# Editing a nanobody against an Actinocatenispora cupin

The target is a cupin from Actinocatenispora: MPALSYADAPTVEAHGISARPMAVPSRGSTELAIWYLTVPPHSDPQQHSVDREEVFVVRSGVLSGHIDGAAVAAGPGDALLVPPGVEFAVGNSGDEPAVALVCTSAGVTATVQGAPVTPPWSR

The starting nanobody, numbered sequentially rather than by an antibody scheme: QVQLQESGGGLVQPGGSLRLSCAASGDISSIVIMGWYRQSPGKQRELVATIASNGETYHVYSVKGRFTISRENAKNAWYLQMNSLKPEDTGVYYCHAIDFFFLQSWGQGTQVTVSS

All structures and binding effects here are computational predictions, and none has been measured.

Step 1. Ile98→Tyr gives a large loss in predicted affinity. Tyrosine keeps isoleucine's contacts with target Gln46, Val112 and Gln113 and adds a hydrogen bond to Gln113, but its CDR3 neighbours Phe101 and Phe102 lose target Val12 and Pro119, respectively. The bulkier ring may unseat the loop.

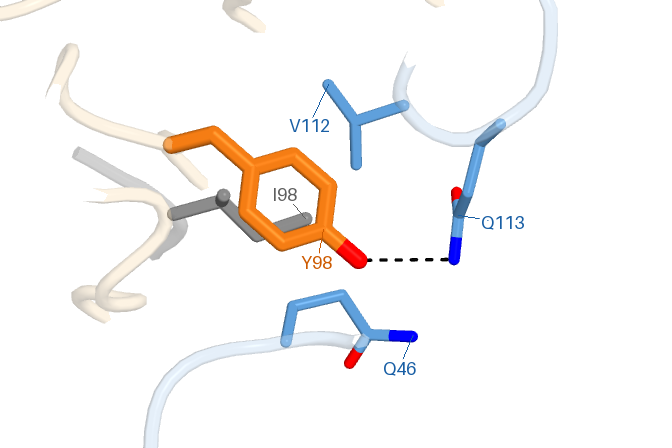
Ile98→Tyr beside target Gln46, Val112 and Gln113, with the old side chain gray, the new orange and the target blue. Here and below, any dashes link polar atoms that lie close in one sampled model; the description keeps to bonds found in a majority of the models.

Step 2. For predicted binding, Ser30→Thr/Phe101→Trp/Phe102→Glu/Leu103→Gly is inconsequential. The pose shifts: Trp101 retains target Ile17, Leu37 and Trp121 and takes over the backbone hydrogen bond to Gln46, while Glu102 leaves the patch around target Val112 for His15. Gly103 makes little contact. The new arrangement may offset these losses, and the parent stays.

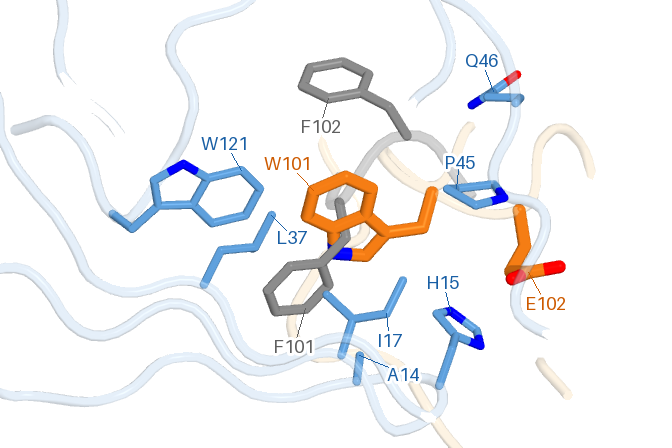
Phe101→Trp/Phe102→Glu near target His15, Ile17 and Trp121.

Step 3. According to the prediction, Phe102→Tyr makes the binder better at holding the target. The ring keeps target His48, Ala110 and Val112 and gains Trp121, giving up Val117, Pro119 and the backbone bond to Gln46. A hydroxyl-tipped ring may suit this hydrophobic patch with its polar histidine. This becomes the parent.

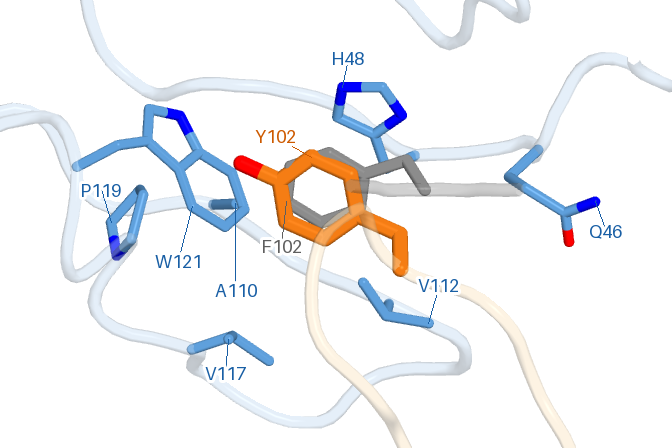
Phe102→Tyr among target His48, Ala110, Val112 and Trp121.

Step 4. His96→Gln/Ile98→Leu brings a steep drop in predicted affinity. Leu98 still meets target Val112 and adds Gln46, but the pose moves. Gln96 only grazes target Gln113, and framework Tyr37 loses its packing and hydrogen bond there, which may explain the cost.

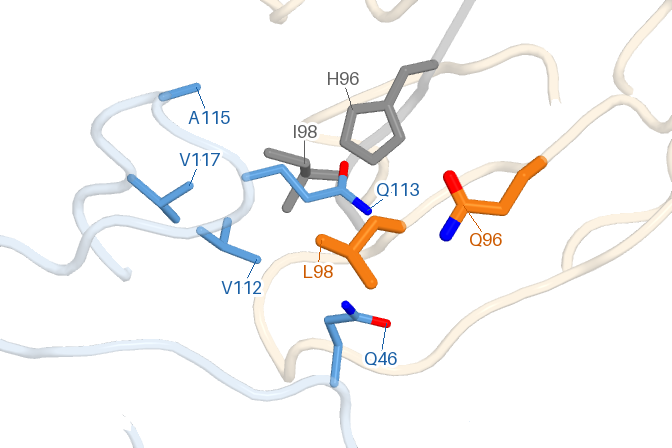
His96→Gln/Ile98→Leu near target Gln46, Val112 and Gln113.

Step 5. For modelled binding, Ile33→Val/Leu103→Lys is beneficial. Val33 in CDR1 keeps target Val117, while Lys103 keeps target His15 and drops Gln46. The gain may arise elsewhere, as binder Thr50 and Tyr58 now reach target Ala115 and Pro116. Both edits carry forward and share the credit.

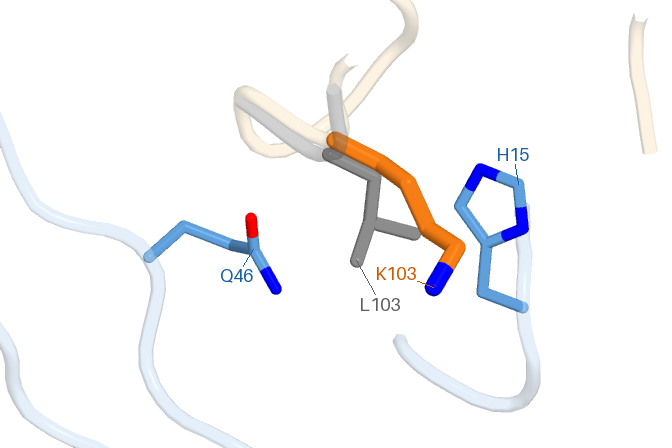
Leu103→Lys beside target His15 and Gln46.

Step 6. Val32→Leu/Lys103→Gln is predicted to hold the target no better or worse. Leu32 adds target Val117 to its Pro120 contact, and Gln103 adds target Gln46. These gains may be cancelled as binder Tyr58 and Phe100 lose target Pro116 and Trp121. Neither edit is adopted here.

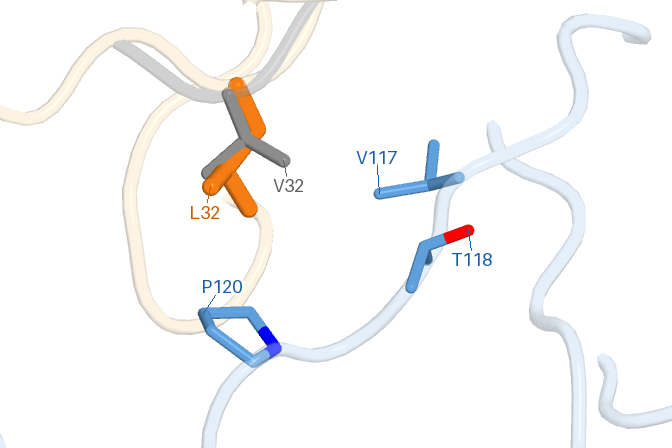
Val32→Leu near target Val117, Thr118 and Pro120.

Step 7. Ile98→Val/Phe101→Ile causes a large loss of computed affinity. Phe101 fills a broad target pocket formed by Val12, Glu13, Ala14, Ile17, Ser18, Ala19, Leu37 and Trp121, whereas isoleucine reaches only His15 and Ile17. Val98 also loses target Val117. The vacated pocket is a likely cause, although this step cannot separate the edits.

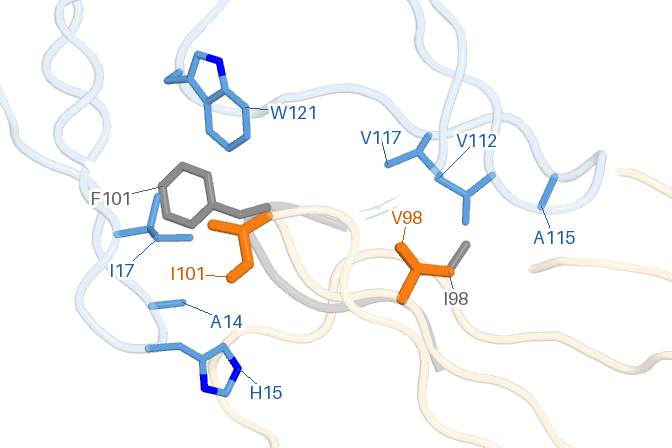
Ile98→Val/Phe101→Ile near target Ile17, Val112 and Trp121.

Step 8. For predicted binding, Tyr58→Ile makes little difference. Either side chain at this CDR2 position rests on target Pro116, so that contact apparently needs no ring. Binder Phe101 loses target Val12 and Leu37 without evident cost, and the parent stays.

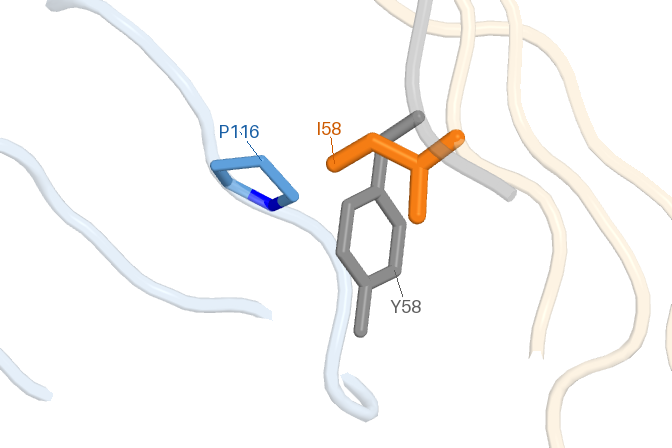
Tyr58→Ile against target Pro116.

Step 9. According to the prediction, Ile98→His/Phe101→Gln makes the binder far worse at holding the target. No reliable pose emerges, so there are no new contacts to interpret. Both edits put polar groups where the parent meets largely nonpolar surface, and burying such groups without partners is generally costly.

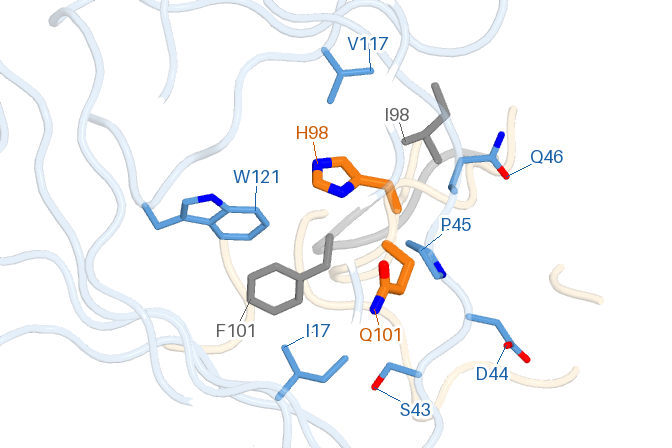
Ile98→His/Phe101→Gln with target Ile17, Gln46, Val117 and Trp121.

Step 10. Tyr58→Phe leaves predicted affinity level. The ring still lies against target Pro116 and no other contact changes, suggesting that the hydroxyl contributes little. The parent keeps tyrosine.

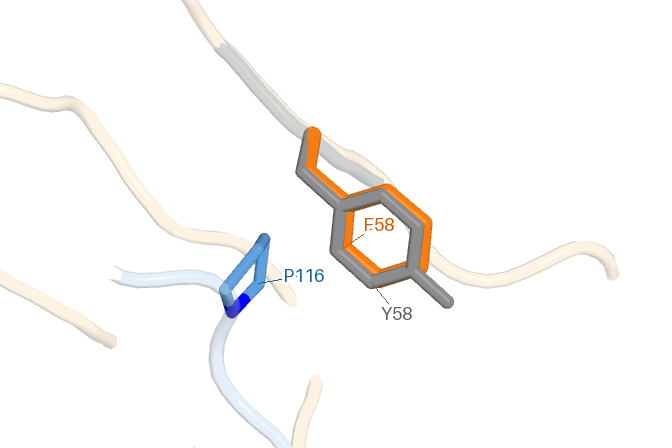
Tyr58→Phe against target Pro116.

Step 11. For computed binding, Val32→Leu/Tyr58→His/Ile98→Val/Phe100→Leu is beneficial. Leu32 spans target Val117 and Pro120, while His58 has no lasting contact. The smaller Val98 retains target Val112 and Val117, and Leu100 retains target Val12, Ala14, Pro120 and Trp121. Keeping these contacts with less bulk may ease the fit, but no single edit can be credited. All four enter the parent.

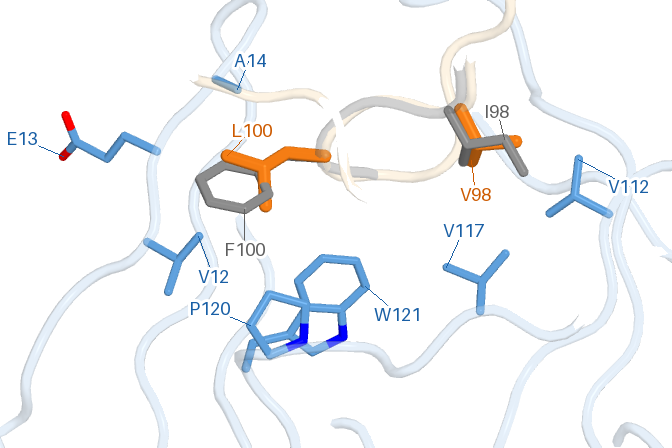
Ile98→Val/Phe100→Leu near target Val12, Val112, Val117 and Trp121.

Step 12. Leu32→Phe/Val98→Leu/Leu100→Met/Tyr102→Ala sharply lowers predicted affinity. Tyr102 in this parent touches target His48, Ala110, Val112, Val117 and Trp121, but alanine reaches only Gln46 and Val112. Phe32 keeps its partners, while Leu98 and Met100 lose target Val117 and Ala14. A new salt bridge from binder Glu56 to target Arg123 apparently cannot repay the lost packing.

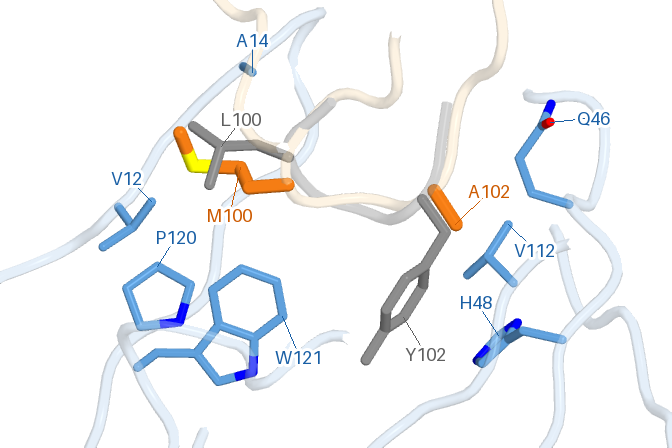
Leu100→Met/Tyr102→Ala near target His48, Val112 and Trp121.

Step 13. For modelled binding, Lys103→Tyr is inconsequential. The ring keeps target His15 and adds Ile17 and Gln46. The contacts do not explain why this earns nothing, and lysine stays.

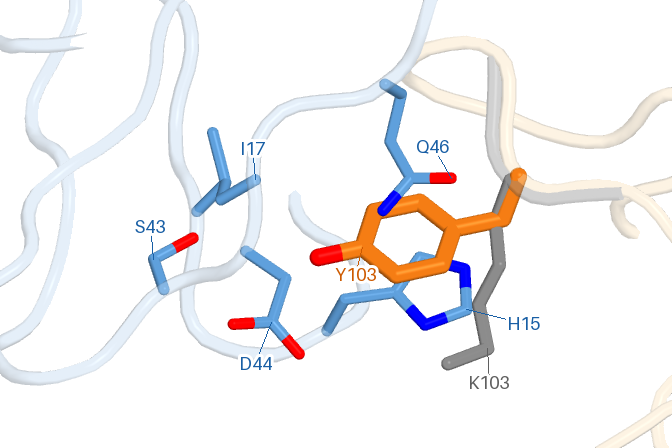
Lys103→Tyr beside target His15, Ile17 and Gln46.

Step 14. Thr50→Tyr/Leu100→Tyr/Phe101→Leu/Gln104→Thr is predicted to leave the binder with a much weaker hold. In a shifted pose, Leu101 keeps only target Ile17 from its pocket, adding Pro45 and a backbone bond to Gln46. Tyr50 moves to target Pro116 and Thr118, and Tyr100 trades target Pro120 for Glu13. Thr104 still bonds to target Gln113, but binder Tyr37 lets go of it. The emptied pocket is again a plausible contributor.

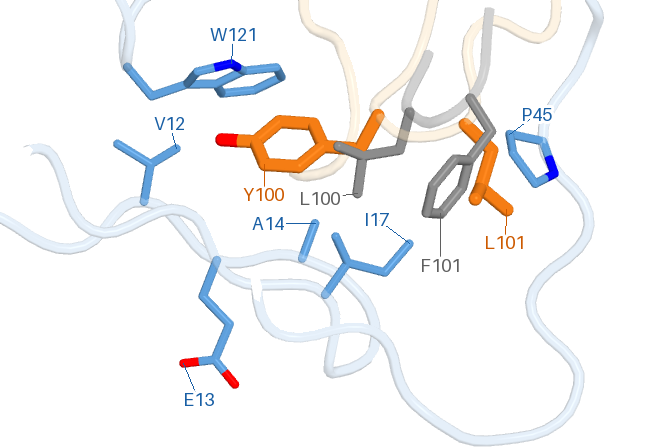
Leu100→Tyr/Phe101→Leu near target Val12, Ile17 and Trp121, with the old binder laid onto the new pose.

Step 15. Leu32→Met/Tyr102→Gln gives a large loss in predicted affinity. As the pose shifts, Gln102 abandons all of tyrosine's partners for target His15, and Met32 trades target Val117 for Trp121. Glu102 moves similarly in step 2 without a net penalty, perhaps because its accompanying edits compensate.

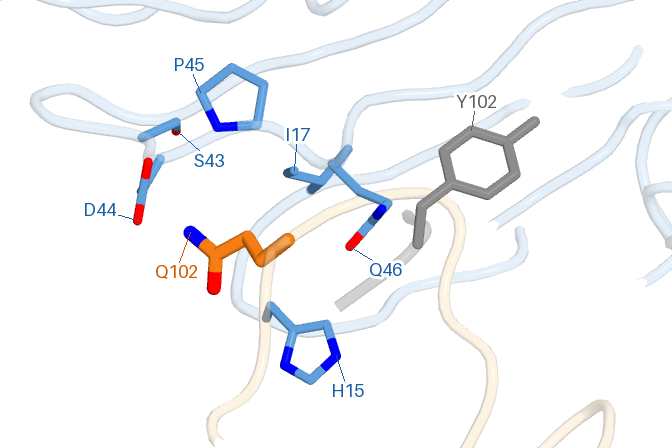
Tyr102→Gln near target His15, Ile17 and Gln46, with the old binder laid onto the new pose.

Step 16. For predicted binding, Tyr102→His is harmful. Histidine keeps target His48, Val112 and Trp121 but loses Ala110 and Val117. The smaller, more polar ring probably covers this patch less well, and tyrosine stays.

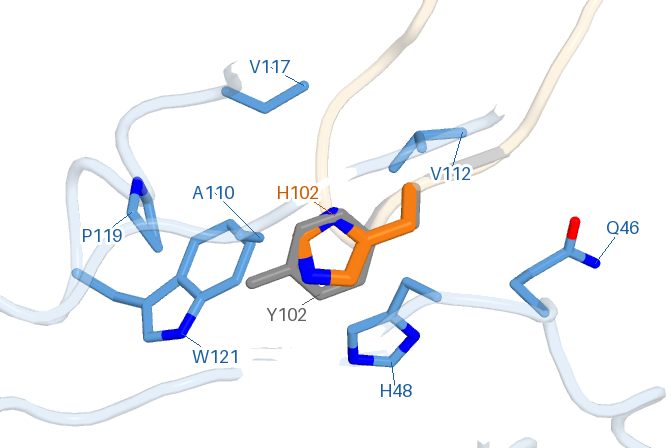
Tyr102→His among target His48, Ala110, Val112 and Val117.

The best design is the parent from step 11, predicted to bind far better than the start, with a confidently modelled interface. It carries Val32→Leu/Ile33→Val/Tyr58→His/Ile98→Val/Phe100→Leu/Phe102→Tyr/Leu103→Lys.

Its sequence is: QVQLQESGGGLVQPGGSLRLSCAASGDISSILVMGWYRQSPGKQRELVATIASNGETHHVYSVKGRFTISRENAKNAWYLQMNSLKPEDTGVYYCHAVDLFYKQSWGQGTQVTVSS

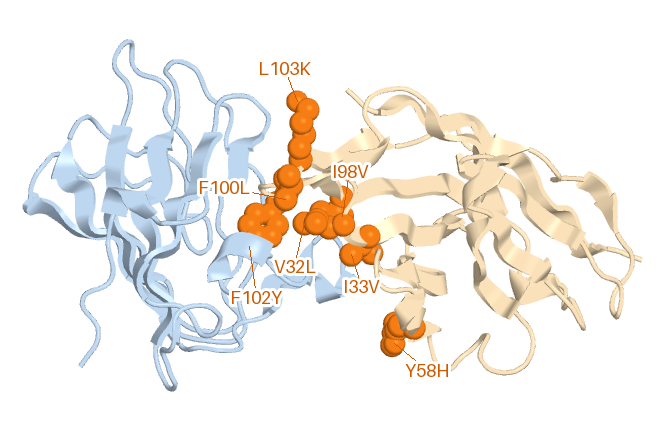
The final complex, with the target pale blue, the binder pale orange and side chains that differ from the start as orange spheres.

For this target, the predictions favor a hydrophobic CDR3 built around two rings. Binder Phe101 fills the pocket lined by target Val12, Ile17, Leu37 and Trp121. At binder position 102, facing target His48, Ala110 and Val112, tyrosine outperforms phenylalanine and histidine as single edits. Compact aliphatic side chains suit the surroundings: valine or isoleucine at 98, with Leu100, Leu32 and Val33 covering the target from Val117 to Trp121. Binder Tyr37, His96 and Gln104 hold target Gln113, while binder positions 58 and 103 tolerate varied chemistry.

The predictions disfavor tyrosine at 98, and every combination with leucine or histidine there, or with a non-aromatic residue at 101, fares far worse. Removing the ring at 102 is risky, breaking even only once, in a rearranged pose. An added hydrogen bond or salt bridge is a poor reason to give up this packing.